# Mutating a minibinder against a Panagrolaimus peptidase S8/S53 domain-containing protein

Target sequence: MAIIDGGIDVSLDGFNKTSKGLPKIIDCFDFTGAGNVDTSLIKIMDSENTLIGLSGRTVKIPSNWKNPSGKFHLGIKSLHKPELPDSTTKILEEIEKFPEIDCIVWFDGEKWVAACIDISFNENLENFKILQNYRNGHEYGTLFGNVTYCVTINNEGNSLEIFMSYSRHGSCVAQIAAAHFPDESKKDGLAPGAQIISMNVLHPMIRNRLDENAIKKAFKKSIEMRVDIINYSCAWPTQ

Starting binder sequence: GIIAAMLDDNRLRILDFDDAEILGEYRDDNTIHILFRVDGSTWHLTARRLDDDDDDDDDDDDGKFPGSAVVIIVRLLPS

All structures and binding effects described here were computed, and none was measured.

## Trial 1: isoleucine in place of Leu7, glutamine in place of Phe17, histidine in place of Gly67 and Leu76

The starting binder served as the reference, the best design so far. Its Leu7 rested on target Trp236, Phe17 on target Phe219, Lys220 and Ile223, and Leu76 on target Arg226 and Asp228. Gly67 grazed target Trp236 and Thr238.

Predicted affinity was lower. Ile7 and Gln17 made no lasting contacts, His67 only skimmed the surface, and His76 kept Asp228 but lost Arg226. Reduced hydrophobic packing was a likely cause.

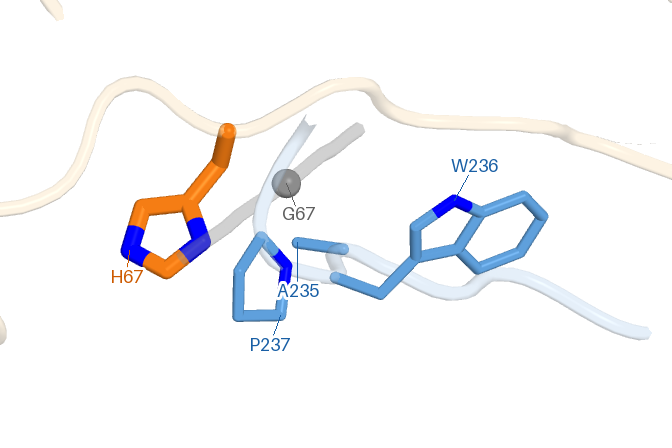
Histidine in place of Gly67 near target Ala235, Trp236 and Pro237, with the old binder overlaid on the new pose (old side chain gray, new orange, target blue). Each close-up shows one of several predicted models, with close polar atoms joined by dashes; the discussion ignores those that don't recur across predictions.

## Trial 2: tyrosine in place of Phe17, asparagine in place of Pro66, methionine in place of Ile72, leucine in place of Arg75

Binder Phe17 and Ile72 both lay against target Phe219, and Ile72 also packed and paired backbones with target Tyr232. Pro66 brushed target Trp236, and Arg75 target Asp228 and Ile229.

This variant was a much poorer predicted binder. It could not be placed reliably on the target, so contacts could not reveal which mutation was responsible.

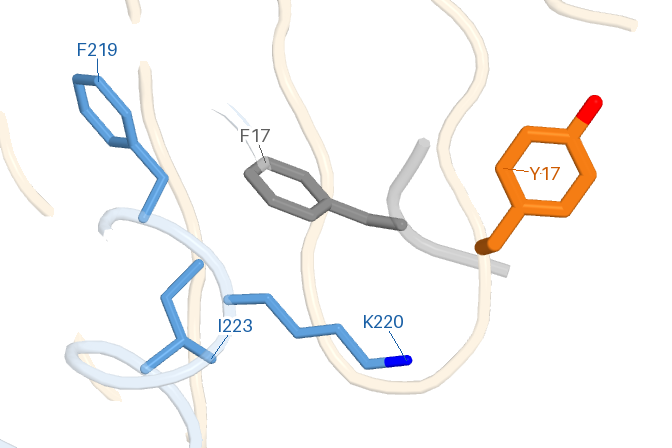
Tyrosine in place of Phe17, overlaid on the earlier pose beside target Phe219, Lys220 and Ile223.

## Trial 3: methionine in place of Leu7, arginine in place of Leu76

Binder Leu7 touched target Trp236. Leu76, in the fourth strand, packed against target Arg226 and Asp228 and shared a backbone hydrogen bond with the latter.

Predicted affinity was essentially unchanged. Arg76 kept those contacts, adding a salt bridge to Asp228 and hydrogen bonds to the target backbone at Arg226 and Val227. However, Met7 left Trp236, and binder Leu15 lost target Lys216. Gains and losses may have cancelled.

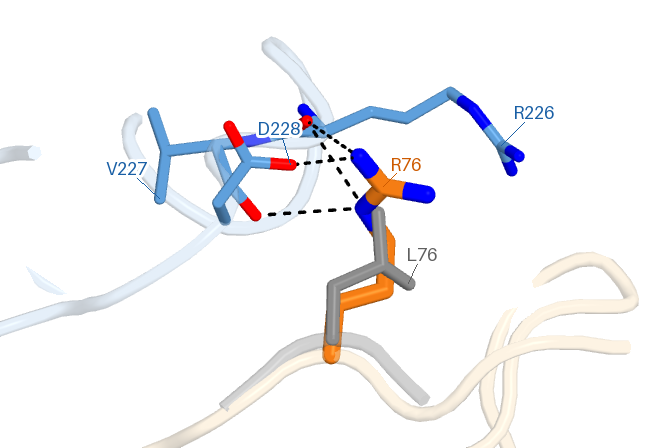
Arginine in place of Leu76, with target Arg226, Val227 and Asp228.

## Trial 4: leucine in place of Val74, arginine in place of Leu76

Binder Val74 sat against target Phe219 and Ile230, pairing backbones with Ile230, while Leu76 covered target Arg226 and Asp228.

The pair was predicted to leave binding about the same. Leu74 kept valine's partners, and Arg76 again formed its salt bridge. The pose shifted, with binder Trp43 trading target Arg226 for Ile230 and binder Leu15 losing target Lys216. The larger aliphatic side chain at 74 seemed tolerated.

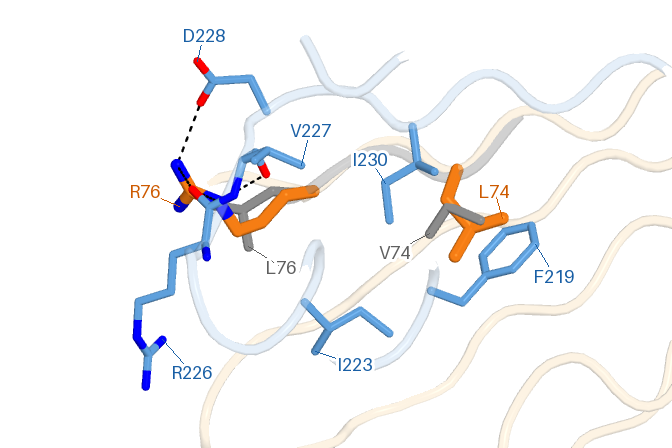
Leucine in place of Val74 and arginine in place of Leu76, with target Phe219, Ile223, Arg226, Val227, Asp228 and Ile230.

## Trial 5: glutamate in place of Asp16, glycine in place of Arg75

Both binder residues made only glancing contact, Asp16 with target Lys216, and Arg75 with target Asp228 and Ile229.

Predicted affinity was far lower, and no trustworthy pose emerged. Such light contacts did not explain the drop. Glycine favors strands poorly, so it may have destabilized this one.

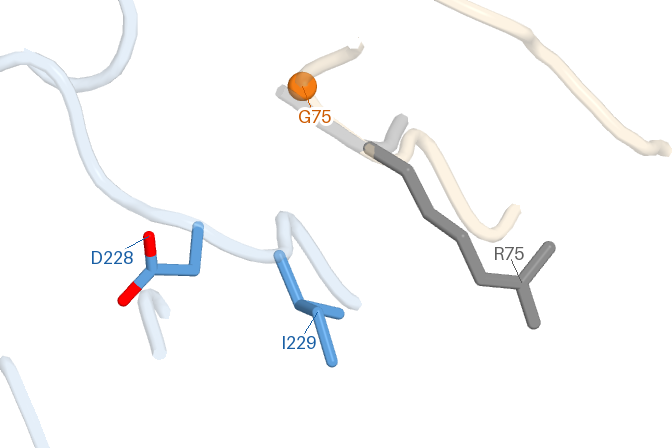
Glycine in place of Arg75, with target Asp228 and Ile229.

## Trial 6: tyrosine in place of Leu15, methionine in place of Gly67, leucine in place of Val71, arginine in place of Ile72

Binder Leu15 leaned on target Lys216 and Phe219, and Ile72 on target Phe219 and Tyr232. Gly67 lay loosely by target Trp236 and Thr238, and Val71 by target Tyr232 and Ser233.

The mutations were predicted to diminish binding sharply. In a shifted pose, Tyr15 kept leucine's partners and Met67 bonded to Trp236's backbone. Leu71 took over the pairing with Tyr232, while Arg72 moved to target Ile229. A charge probably suited the aromatic patch badly, pushing the strand out of register.

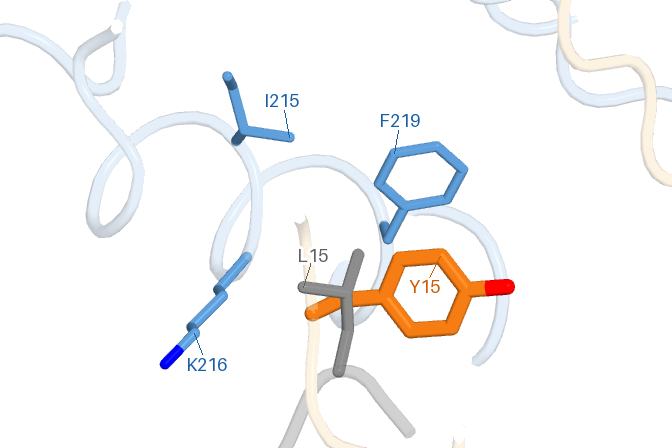
Tyrosine in place of Leu15, with target Ile215, Lys216 and Phe219.

## Trial 7: phenylalanine in place of Leu15, glutamine in place of Ala69, threonine in place of Ile72, alanine in place of Val74

Binder Leu15, Ile72 and Val74 all converged on target Phe219, and the last two also paired with the target's strand. Ala69 skimmed target Cys234 and Ala235.

The result was a far poorer predicted binder, in an altered pose. Phe15 turned to target Ile215 and Trp236, and Gln69 engaged Cys234 and Trp236. Thr72 and Ala74 lost their packing and backbone bonds, suggesting that these smaller side chains could not anchor the strand.

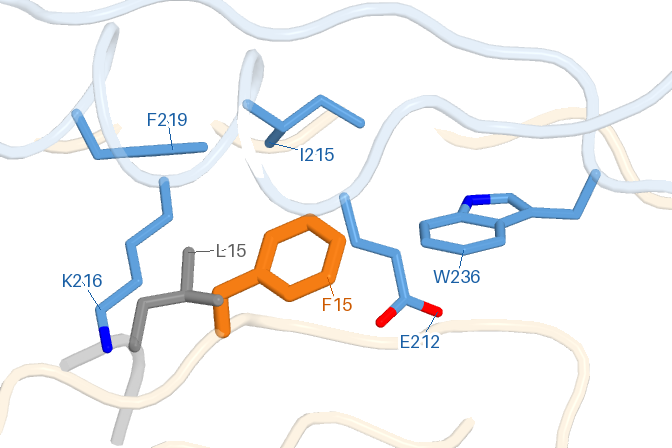
Phenylalanine in place of Leu15, with target Glu212, Ile215, Lys216, Phe219 and Trp236.

## Trial 8: methionine in place of Leu15, proline in place of Leu76

Binder Leu15 contacted target Lys216 and Phe219. Leu76 touched target Arg226 and paired backbones with target Asp228.

These changes were predicted to diminish binding. The pose moved, and Met15 found no stable partner. Pro76 still touched Asp228 but lost Arg226 and the backbone bond, plausibly because proline has no amide hydrogen to donate.

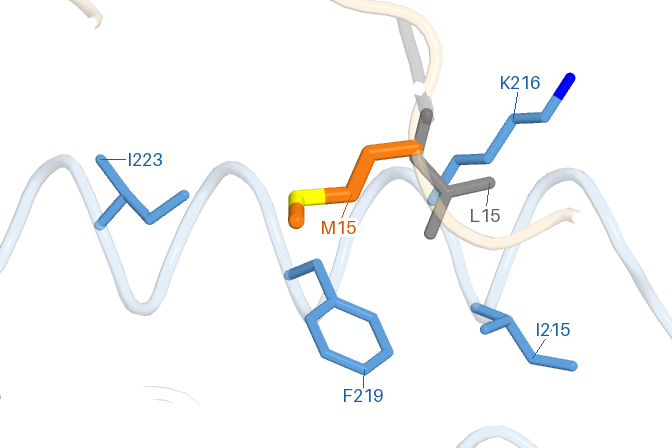
Methionine in place of Leu15, with target Ile215, Lys216, Phe219 and Ile223.

## Trial 9: phenylalanine in place of Val74, tyrosine in place of Arg75

Binder Val74 nestled against target Phe219 and Ile230, whereas Arg75 hardly reached target Asp228 and Ile229.

Predicted affinity was much lower, with no dependable pose. Phenylalanine may have been too bulky for a site that accepted leucine. Yet every variant that replaced Arg75 lacked a reliable pose, so either mutation could have been responsible.

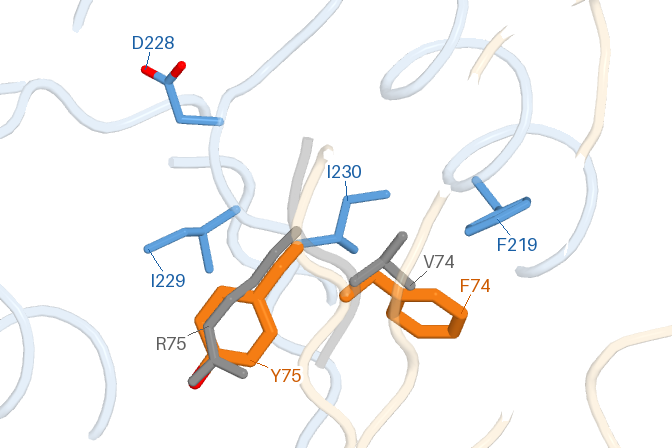
Phenylalanine in place of Val74 and tyrosine in place of Arg75, with target Phe219, Asp228, Ile229 and Ile230.

## Trial 10: leucine in place of Arg11, glutamine in place of Lys64

Neither Arg11, in the binder's first helix, nor Lys64, in a loop, had a persistent target contact.

The pair was predicted to boost binding, and this variant became the reference. The pose shifted and binder Leu15 lost target Lys216, but Leu11 now packed against target Trp236. Gln64 grazed target Arg207 and Asn208. Covering the indole ring, removing a positive charge near Arg207, or both may have helped.

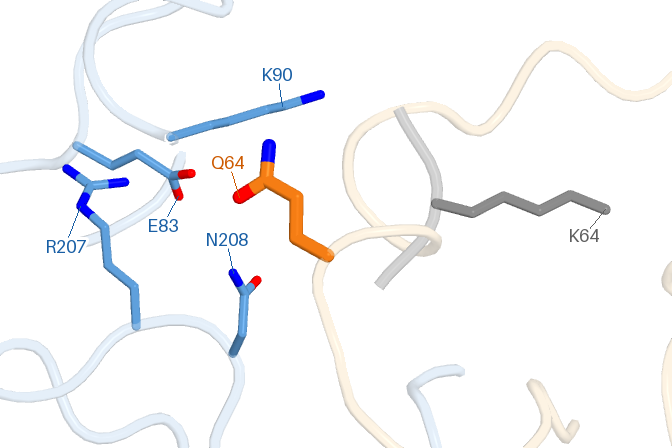
Glutamine in place of Lys64 near target Glu83, Lys90, Arg207 and Asn208, with the old binder overlaid on the new pose.

## Trial 11: leucine in place of Asp39 and Val74, tyrosine in place of Ser68, asparagine in place of Val71

In the new reference, Asp39 had no regular partner and Ser68 bonded to target Trp236 through the backbone. Val71 brushed target Tyr232 and Ser233, and Val74 met target Phe219 and Ile230.

Predicted affinity was higher, and all four mutations were carried into the reference. Leu39 reached target Glu224, Tyr68 added packing on target Trp236 and Thr238, and Asn71 hydrogen-bonded to target Asn231 and Ser233. Leu74 extended to target Ile223. Binder Asn10, Arg13 and Asp16 also gained contacts. Fuller packing and matched polar groups probably contributed, though no mutation was isolated, and Leu74 had brought no net gain alongside Arg76.

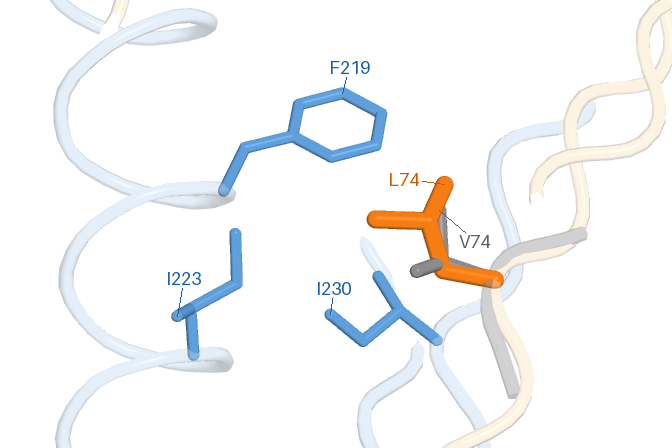
Leucine in place of Val74, with target Phe219, Ile223 and Ile230.

## Trial 12: methionine in place of Asp62, arginine in place of Leu76

Binder Asp62 lightly touched target Arg207, and Leu76 still lay on target Arg226 and Asp228.

This variant was a comparable predicted binder, so the reference stayed. Met62 made no steady contact, and binder Leu74 lost target Ile223. Arg76 formed its salt bridge and hydrogen bonds again but sat near the positive Arg226. Repulsion and the cost of shedding water may have offset those bonds.

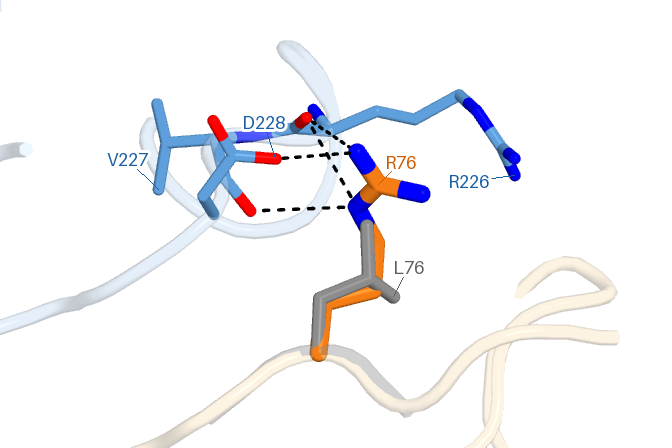
Arginine in place of Leu76 beside target Arg226, Val227 and Asp228.

## Trial 13: glutamate in place of Asp16, arginine in place of Trp43, serine in place of Gly63, tryptophan in place of Tyr68

Binder Asp16 had a backbone hydrogen bond with target Lys216, and Gly63 had no stable partner. Trp43 covered target Ile223, Val227 and Ile230, while Tyr68 covered target Trp236 and Thr238.

Together the mutations were predicted to diminish binding greatly. Glu16 gained a salt bridge to Lys216, and Ser63 stayed unengaged. Arg43 bonded to the target backbone but packed only on Ile223, and Trp68 kept just its backbone bond. Binder Asn10 and Leu15 also lost contacts with Trp236. The polar gains apparently could not replace the hydrophobic cover.

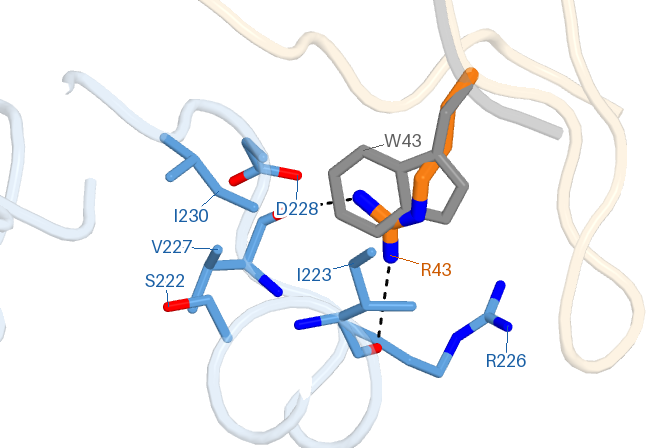
Arginine in place of Trp43, with target Ser222, Ile223, Arg226, Val227, Asp228 and Ile230.

## Trial 14: glutamine in place of Gly40 and Asp60, asparagine in place of Asp62, aspartate in place of Leu76

Binder Gly40 grazed target Arg226, Asp62 grazed target Arg207, and Asp60 had no lasting contact. Leu76 packed and paired with target Asp228.

Predicted affinity was far lower. None of the new residues held a contact, and the strand slipped by two positions, pairing binder Val70 with target Tyr232 and binder Ile72 with target Ile230. Repulsion between Asp76 and Asp228 may have driven the slip.

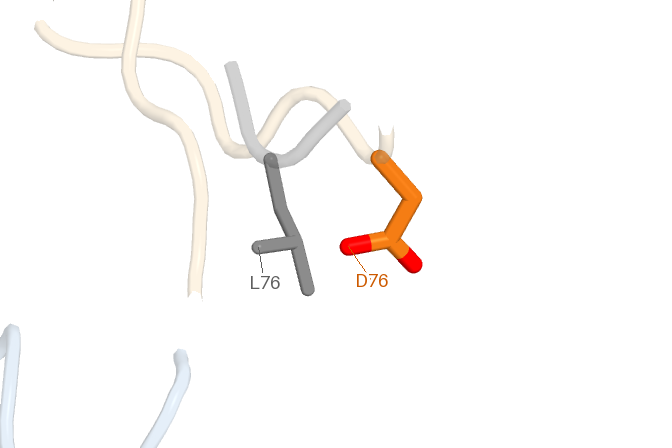
Aspartate in place of Leu76, with the old binder overlaid on the new pose.

## Trial 15: glutamine in place of Met6, aspartate in place of Pro66

Binder Met6 had no steady partner, while Pro66 rested on target Asn208 and Arg209.

Predicted affinity hardly changed, and neither mutation was kept. Gln6 remained unengaged, and Asp66 exchanged proline's packing for a backbone hydrogen bond with target Thr238. Binder Asp16 lost its bond to target Lys216, and binder Phe65 lost target Leu202. The loop seemed able to rearrange at little cost.

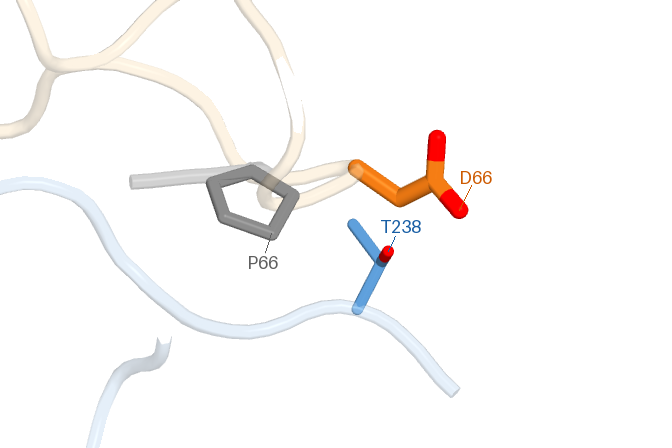
Aspartate in place of Pro66 near target Thr238, with the old binder overlaid on the new pose.

## The best design and what this target wants

Best binder sequence: GIIAAMLDDNLLRILDFDDAEILGEYRDDNTIHILFRVLGSTWHLTARRLDDDDDDDDDDDDGQFPGYAVNIILRLLPS

The design from trial 11 carried Leu11, Leu39, Gln64, Tyr68, Asn71 and Leu74. It was a far better predicted binder than the start, with a confidently modelled interface.

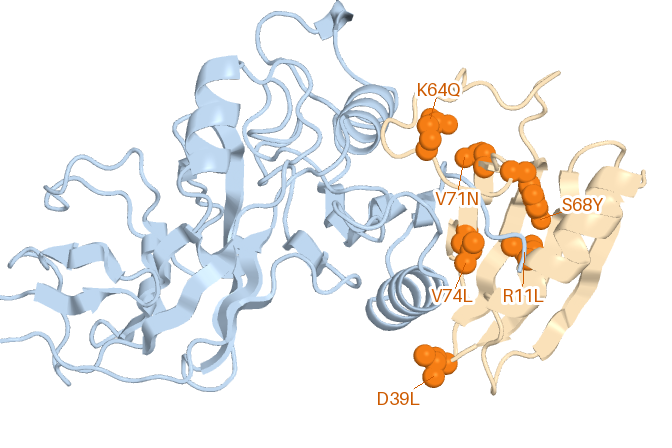
The whole final complex, with the target pale blue, the binder pale orange and side chains that differ from the start as orange spheres.

The predictions favored a binder strand kept in register, with positions 70, 72, 74 and 76 pairing with target Cys234, Tyr232, Ile230 and Asp228. Medium aliphatic side chains suited 72 and 74, asparagine at 71 matched the target's polar Asn231 and Ser233, and leucine or arginine served at 76.

They also favored hydrophobic cover on two target patches. Binder Leu15, Phe17, Trp43, Ile72 and Leu74 enclosed the one around Phe219 and Ile223, while Leu11, Ile14 and Tyr68 helped cover Trp236.

Although these changes were never tested singly, the predictions argued against arginine at binder position 43 or 72, threonine at 72, alanine or phenylalanine at 74, and proline or aspartate at 76, and against replacing Arg75. New salt bridges brought no net predicted gain in any trial.